# Mutating a nanobody against a NodB homology domain protein

The target is a NodB homology domain-containing protein from Erysipelotrichales.

Target sequence: MDNFKPSYETYKKIISDIKETGKYCDYSNAIDKDEFILMRHDIEFSIERAYNLSLVESENGFYSTYFVQITNNFYNAFSLKNMILLKQMIDNGHHIGLHYHLNGQTDFLEVRDGVRDQIRILSEMLGTKIDRFSIHRPIKEVYYHKIQIPGIYNAYAPEFFSYADEITDYTKLDVKYIADSKHHWNYGIPLGKDLTENKKIQILIHPFSWTEEGYDNFNNFKSLLNEKDDELITTLNDEFKRFSEIHNEIKNEQCYFHIDK

Starting nanobody, numbered sequentially along the chain: EVQLVESGGGLVQPGGSLRLSCAASGRGYVVLSMGWFRQAPGQEREFVALIKTSRGKTDYSDSAKGRFTISRDNAKNTVYLQMNSLKPEDTGVYFCAALFVSTKITIYWGQGTQVTVSS

All structures and effects on binding here are computed predictions, not measurements.

Round 1. R27K in CDR1 and K104Y in CDR3 together make predicted binding stronger. The binder's Arg27 forms a salt bridge with the target's Asp230. Lys27 gives that up, but still rests against Asp230 and keeps the backbone hydrogen bond to the target's Thr234. In CDR3, Lys104 only grazes the target's Leu80, whereas Tyr104 lies against its Asp238. Next door, the binder's Thr103 gains a backbone hydrogen bond to Asp238 and loses contact with the target's Thr235. This round alone cannot divide the credit between the mutations, and both go into the new incumbent.

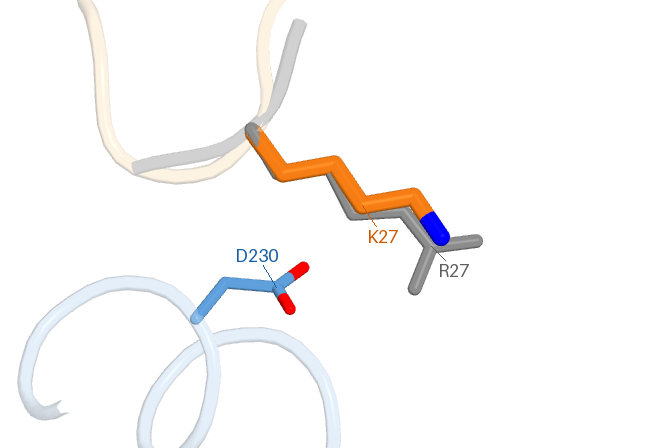
R27K beside the target's Asp230, with the old side chain in gray, the new one in orange and target residues in blue. Dashes in these pictures mark polar contacts in a single prediction; some don't hold up in repeat predictions, and the text doesn't count them.

Round 2. Binding-wise, the V30L variant is predicted to be impaired. In CDR1, Val30 nestles against the target's Glu48, Lys81 and Leu85. Leucine keeps Lys81 and Leu85 but loses Glu48. Both side chains are hydrophobic, so the difference probably lies in shape: valine branches close to the backbone, and the longer leucine may fit this spot less snugly. Val30 stays.

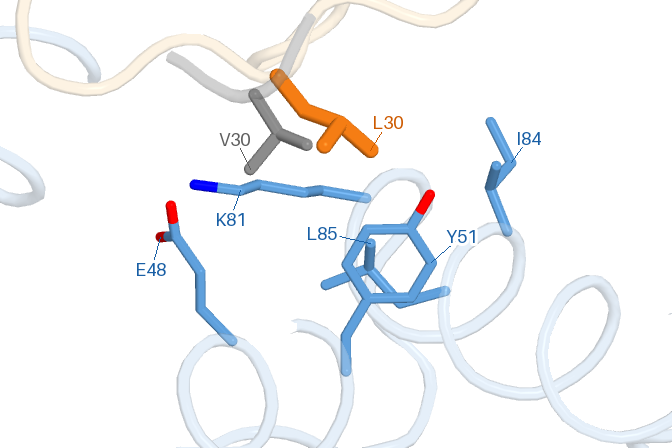
V30L with the target's Glu48, Tyr51, Lys81, Ile84 and Leu85.

Round 3. The binder's CDR3 is altered by S102H and T103Y. Its predicted grip on the target is thereby greatly loosened. In the incumbent, Ser102 and Thr103 both hydrogen-bond to the target's Asp238, and small hydroxyl-bearing side chains are natural partners for a carboxylate. With bulky rings in their place, the variant cannot be placed on the target with any confidence. Crowding around Asp238 is a plausible cause, though either mutation or both could be responsible. Neither is kept.

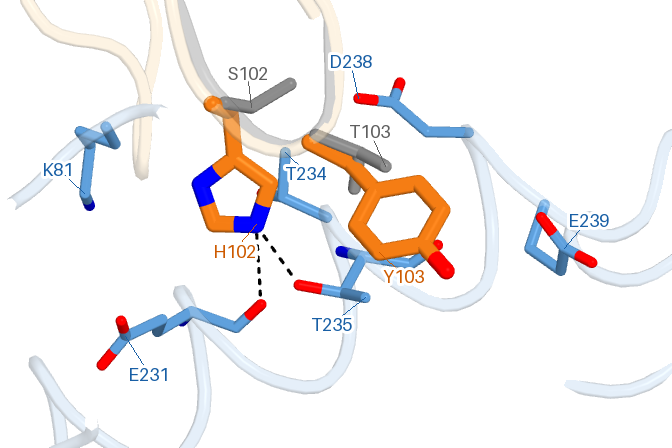
S102H and T103Y with the target's Lys81, Glu231, Thr234, Thr235, Asp238 and Glu239.

Round 4. R55N, in CDR2, makes modelled binding stronger. Arg55 leans on the target's Asn92 and hydrogen-bonds to the backbone of its Asp91, while the shorter Asn55 merely brushes Asn92. The neighboring binder residue, Ser54, gains a backbone hydrogen bond to Asn92, however. Asparagine readily adopts the backbone shapes found in tight turns, so it may help by letting the loop settle against the target. Asn55 joins the incumbent.

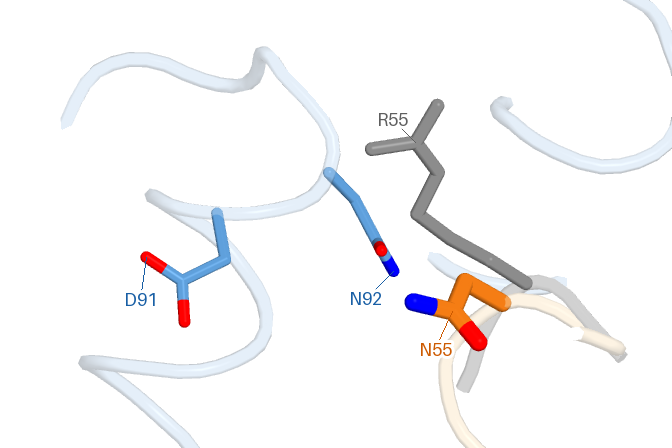
R55N with the target's Asp91 and Asn92.

Round 5. In binding terms, the V101D variant is predicted to be severely impaired. Val101, in CDR3, sits against the target's Leu80 and Lys81, and with aspartate there no reliable binding arrangement emerges. A nearby lysine might seem to invite an acid, but much of a lysine side chain is hydrocarbon, and leucine offers a charge nothing. The likely problem is the cost of stripping water from a carboxylate in a greasy spot. The incumbent keeps Val101.

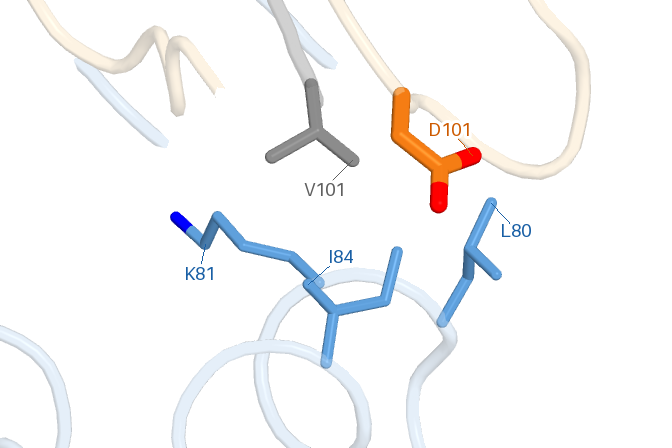
V101D, with the variant laid onto the earlier design's pose, near the target's Leu80, Lys81 and Ile84.

Round 6. S102Q alters CDR3 and leaves the binder's predicted grip about as it was. Ser102 hydrogen-bonds to the target's Asp238. The longer glutamine instead lies against the target's Thr234 and hydrogen-bonds to its Thr235, which looks like an even trade. The bond from position 102 to Asp238 thus seems replaceable, at least by a flexible polar side chain that finds other partners on the same helix. With no clear gain, Ser102 remains.

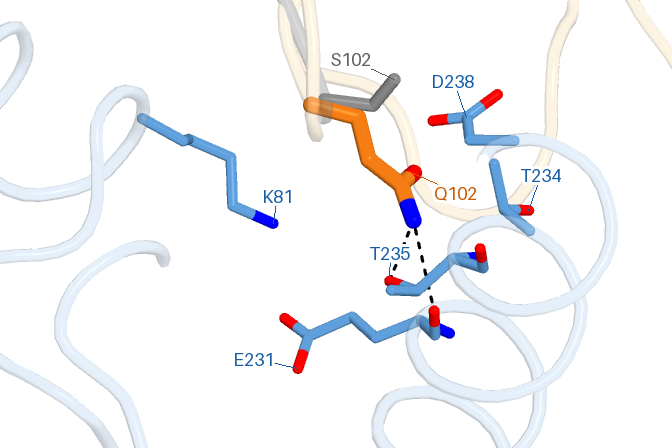
S102Q with the target's Lys81, Glu231, Thr234, Thr235 and Asp238.

Round 7. K27R, which restores the original CDR1 residue, makes predicted binding essentially no different. Arginine recovers the salt bridge to the target's Asp230, and like lysine it rests on that residue and bonds through its backbone to the target's Thr234. The bridge appears to add little, perhaps because water competes well for both charges. Since the two residues perform alike here, K104Y is the likelier source of the gain in round 1. Lys27 is retained.

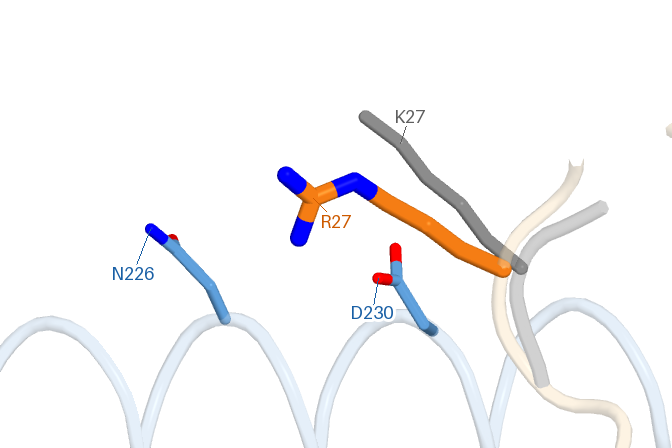
K27R with the target's Asn226 and Asp230.

Round 8. Binding-wise, the S54V variant comes out impaired in the prediction. Ser54, in CDR2, touches the target's Gln88 and makes a backbone hydrogen bond to its Asn92. Valine preserves both and also presses against Asn92, so lost contacts do not explain the result. A branched, nonpolar side chain may simply be a poor match for these polar amides, or for the shape of the loop. The mutation is dropped.

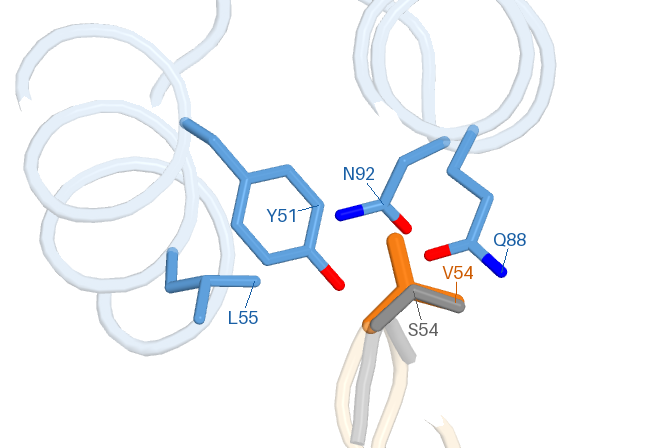
S54V with the target's Tyr51, Leu55, Gln88 and Asn92.

Round 9. CDR1 is altered by Y29N, and the modelled grip stays much the same. Tyr29 lies against the target's Thr234, while the smaller asparagine only skims Thr234 and the target's Glu48. Giving up the ring costs nothing evident, which suggests that its contact contributes little. The incumbent keeps Tyr29.

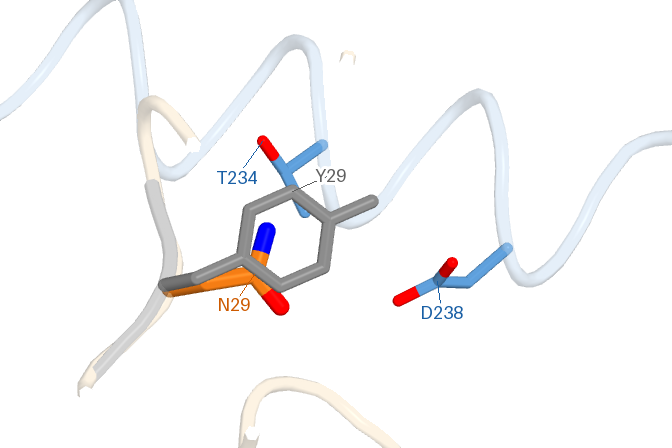
Y29N with the target's Thr234 and Asp238.

Round 10. T53N, in CDR2, makes no real difference to expected binding. Thr53 has only glancing contact with the target's Tyr51 and Leu55, and asparagine has just a light touch on Leu55. Neither polar side chain engages this largely hydrophobic patch closely, so there is probably little to win or lose by swapping them. Thr53 stays.

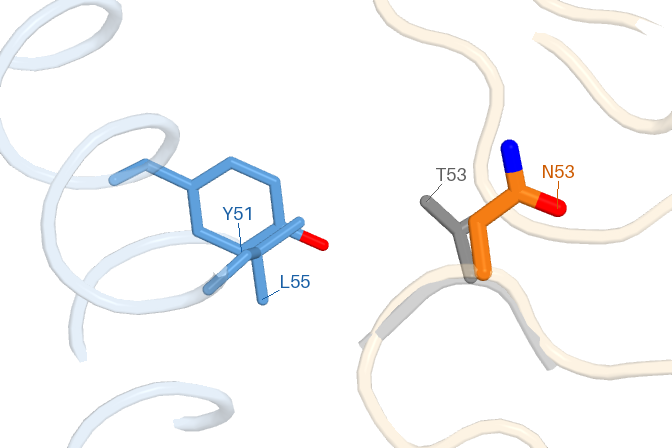
T53N with the target's Tyr51 and Leu55.

Round 11. With G28R in CDR1 and S102G in CDR3, predicted binding is impaired. Gly28 lies just within reach of the target's Lys81, Asp230, Glu231 and Thr234, while Arg28 grazes only Thr234. The adjacent binder residue, Lys27, loses both its contact with Asp230 and its backbone hydrogen bond to Thr234. Meanwhile, Gly102 gives up serine's bond to the target's Asp238 and only brushes Lys81. Arginine may push CDR1 away from the helix, and glycine offers no replacement bond as glutamine did, but the two effects cannot be separated. Both mutations are discarded.

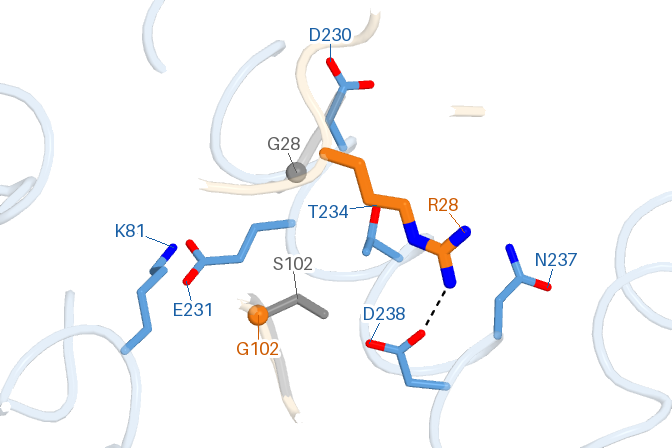
G28R and S102G with the target's Lys81, Asp230, Glu231, Thr234, Asn237 and Asp238.

Round 12. The binder is altered by N55T, and its computed grip is loosened. At this CDR2 position, asparagine and threonine both make only faint contact with the target's Asn92, so the contacts offer no explanation. Threonine branches next to the backbone and tolerates fewer turn shapes, which would fit the idea that asparagine beats both it and arginine by suiting the loop. Asn55 is kept.

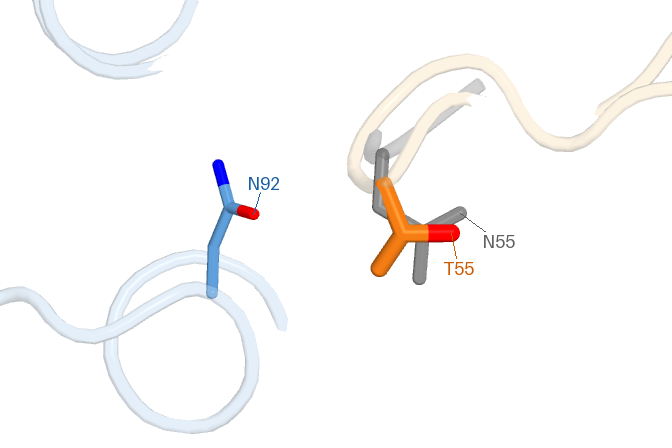
N55T with the target's Asn92.

Round 13. T53S leaves predicted binding about the same. Serine is threonine minus a methyl group, and it skims the target's Tyr51 and Leu55 just as Thr53 does. Taken with the asparagine variant, this suggests that the CDR2 position is indifferent among small polar residues. Thr53 again remains.

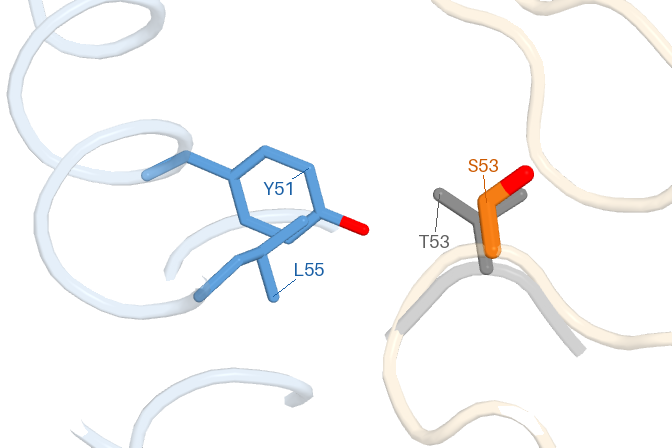
T53S with the target's Tyr51 and Leu55.

Round 14. Binding-wise, the S54Q variant is predicted to be roughly unchanged. Glutamine keeps this CDR2 position's contact with the target's Gln88 and its backbone bond to Asn92. It also adds hydrogen bonds to the target's Asp91, Asn92 and the backbone of Gln88. Those extra bonds may only repay the cost of shedding water and fixing a flexible side chain in place. Glutamine is tolerated where valine was not, consistent with a preference for polar residues, but Ser54 stays.

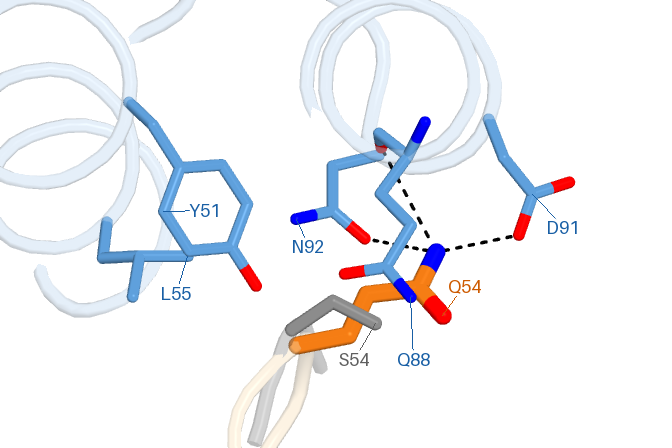
S54Q with the target's Tyr51, Leu55, Gln88, Asp91 and Asn92.

Round 15. Y29R alters CDR1 and tightens the binder's predicted grip. Arginine lies against the target's Thr234 just as tyrosine does, so the direct contacts do not account for the gain. That target helix is rich in acids, including Asp230, Glu231 and Asp238, and a positive charge nearby may be attracted to it even without a salt bridge. This would also fit the lack of benefit from neutral asparagine. Arg29 enters the incumbent.

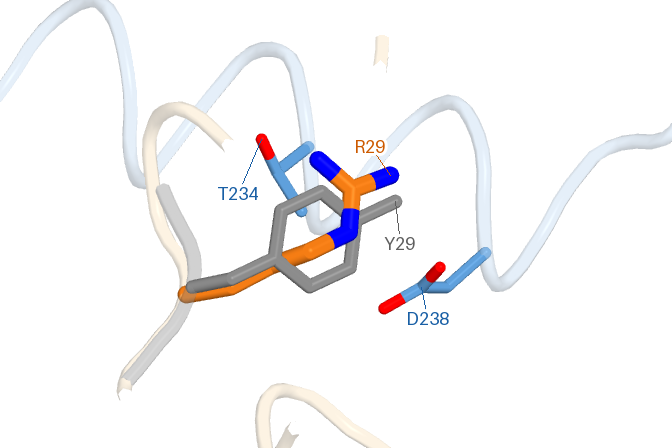
Y29R with the target's Thr234 and Asp238.

Round 16. L99E, in CDR3, makes modelled binding no different to speak of. Neither leucine nor glutamate keeps any consistent contact with the target. An acid is probably tolerated here, unlike at position 101, because the side chain lies outside the interface. Leu99 is retained.

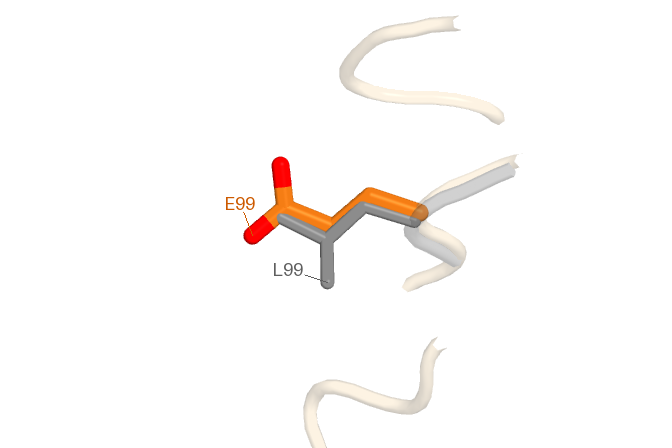
L99E, with no target residue close enough to be drawn.

The best design overall carries R27K, Y29R, R55N and K104Y. It is predicted to bind far better than the starting nanobody, and its interface is modelled with confidence.

Final sequence: EVQLVESGGGLVQPGGSLRLSCAASGKGRVVLSMGWFRQAPGQEREFVALIKTSNGKTDYSDSAKGRFTISRDNAKNTVYLQMNSLKPEDTGVYFCAALFVSTYITIYWGQGTQVTVSS

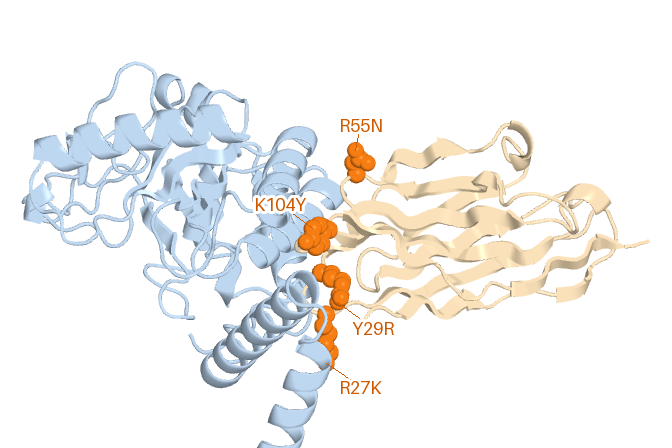
The whole final complex, with the target in pale blue, the binder in pale orange and the side chains that differ from the start as orange spheres.

What does this target want from a binder? Against the helix bearing its Leu80, Lys81, Ile84 and Leu85, the predictions favor compact hydrophobic side chains, namely the binder's Val30 and Val101. The binder's Leu32 and Ile105 also cover Ile84, and its framework residue Asn74 hydrogen-bonds to the target's Glu59, though none of those three was varied.

Along the acidic helix from the target's Asp230 to Asp238, the predictions favor positive charge and hydrogen-bond donors. On the binder, that means lysine or arginine at 27, arginine at 29, serine or glutamine at 102, and Thr103 bonding to Asp238 with Tyr104 alongside. Near the target's Gln88 and Asn92, they favor a polar residue at binder position 54 and asparagine at 55. Positions 53 and 99 accept the substitutions tried without any predicted gain.

The changes to avoid, by the same predictions, are above all an acid at binder position 101 and bulky rings at 102 and 103 together. Less costly but still unfavorable are leucine at 30, valine at 54, threonine or arginine at 55, and arginine at 28 paired with glycine at 102.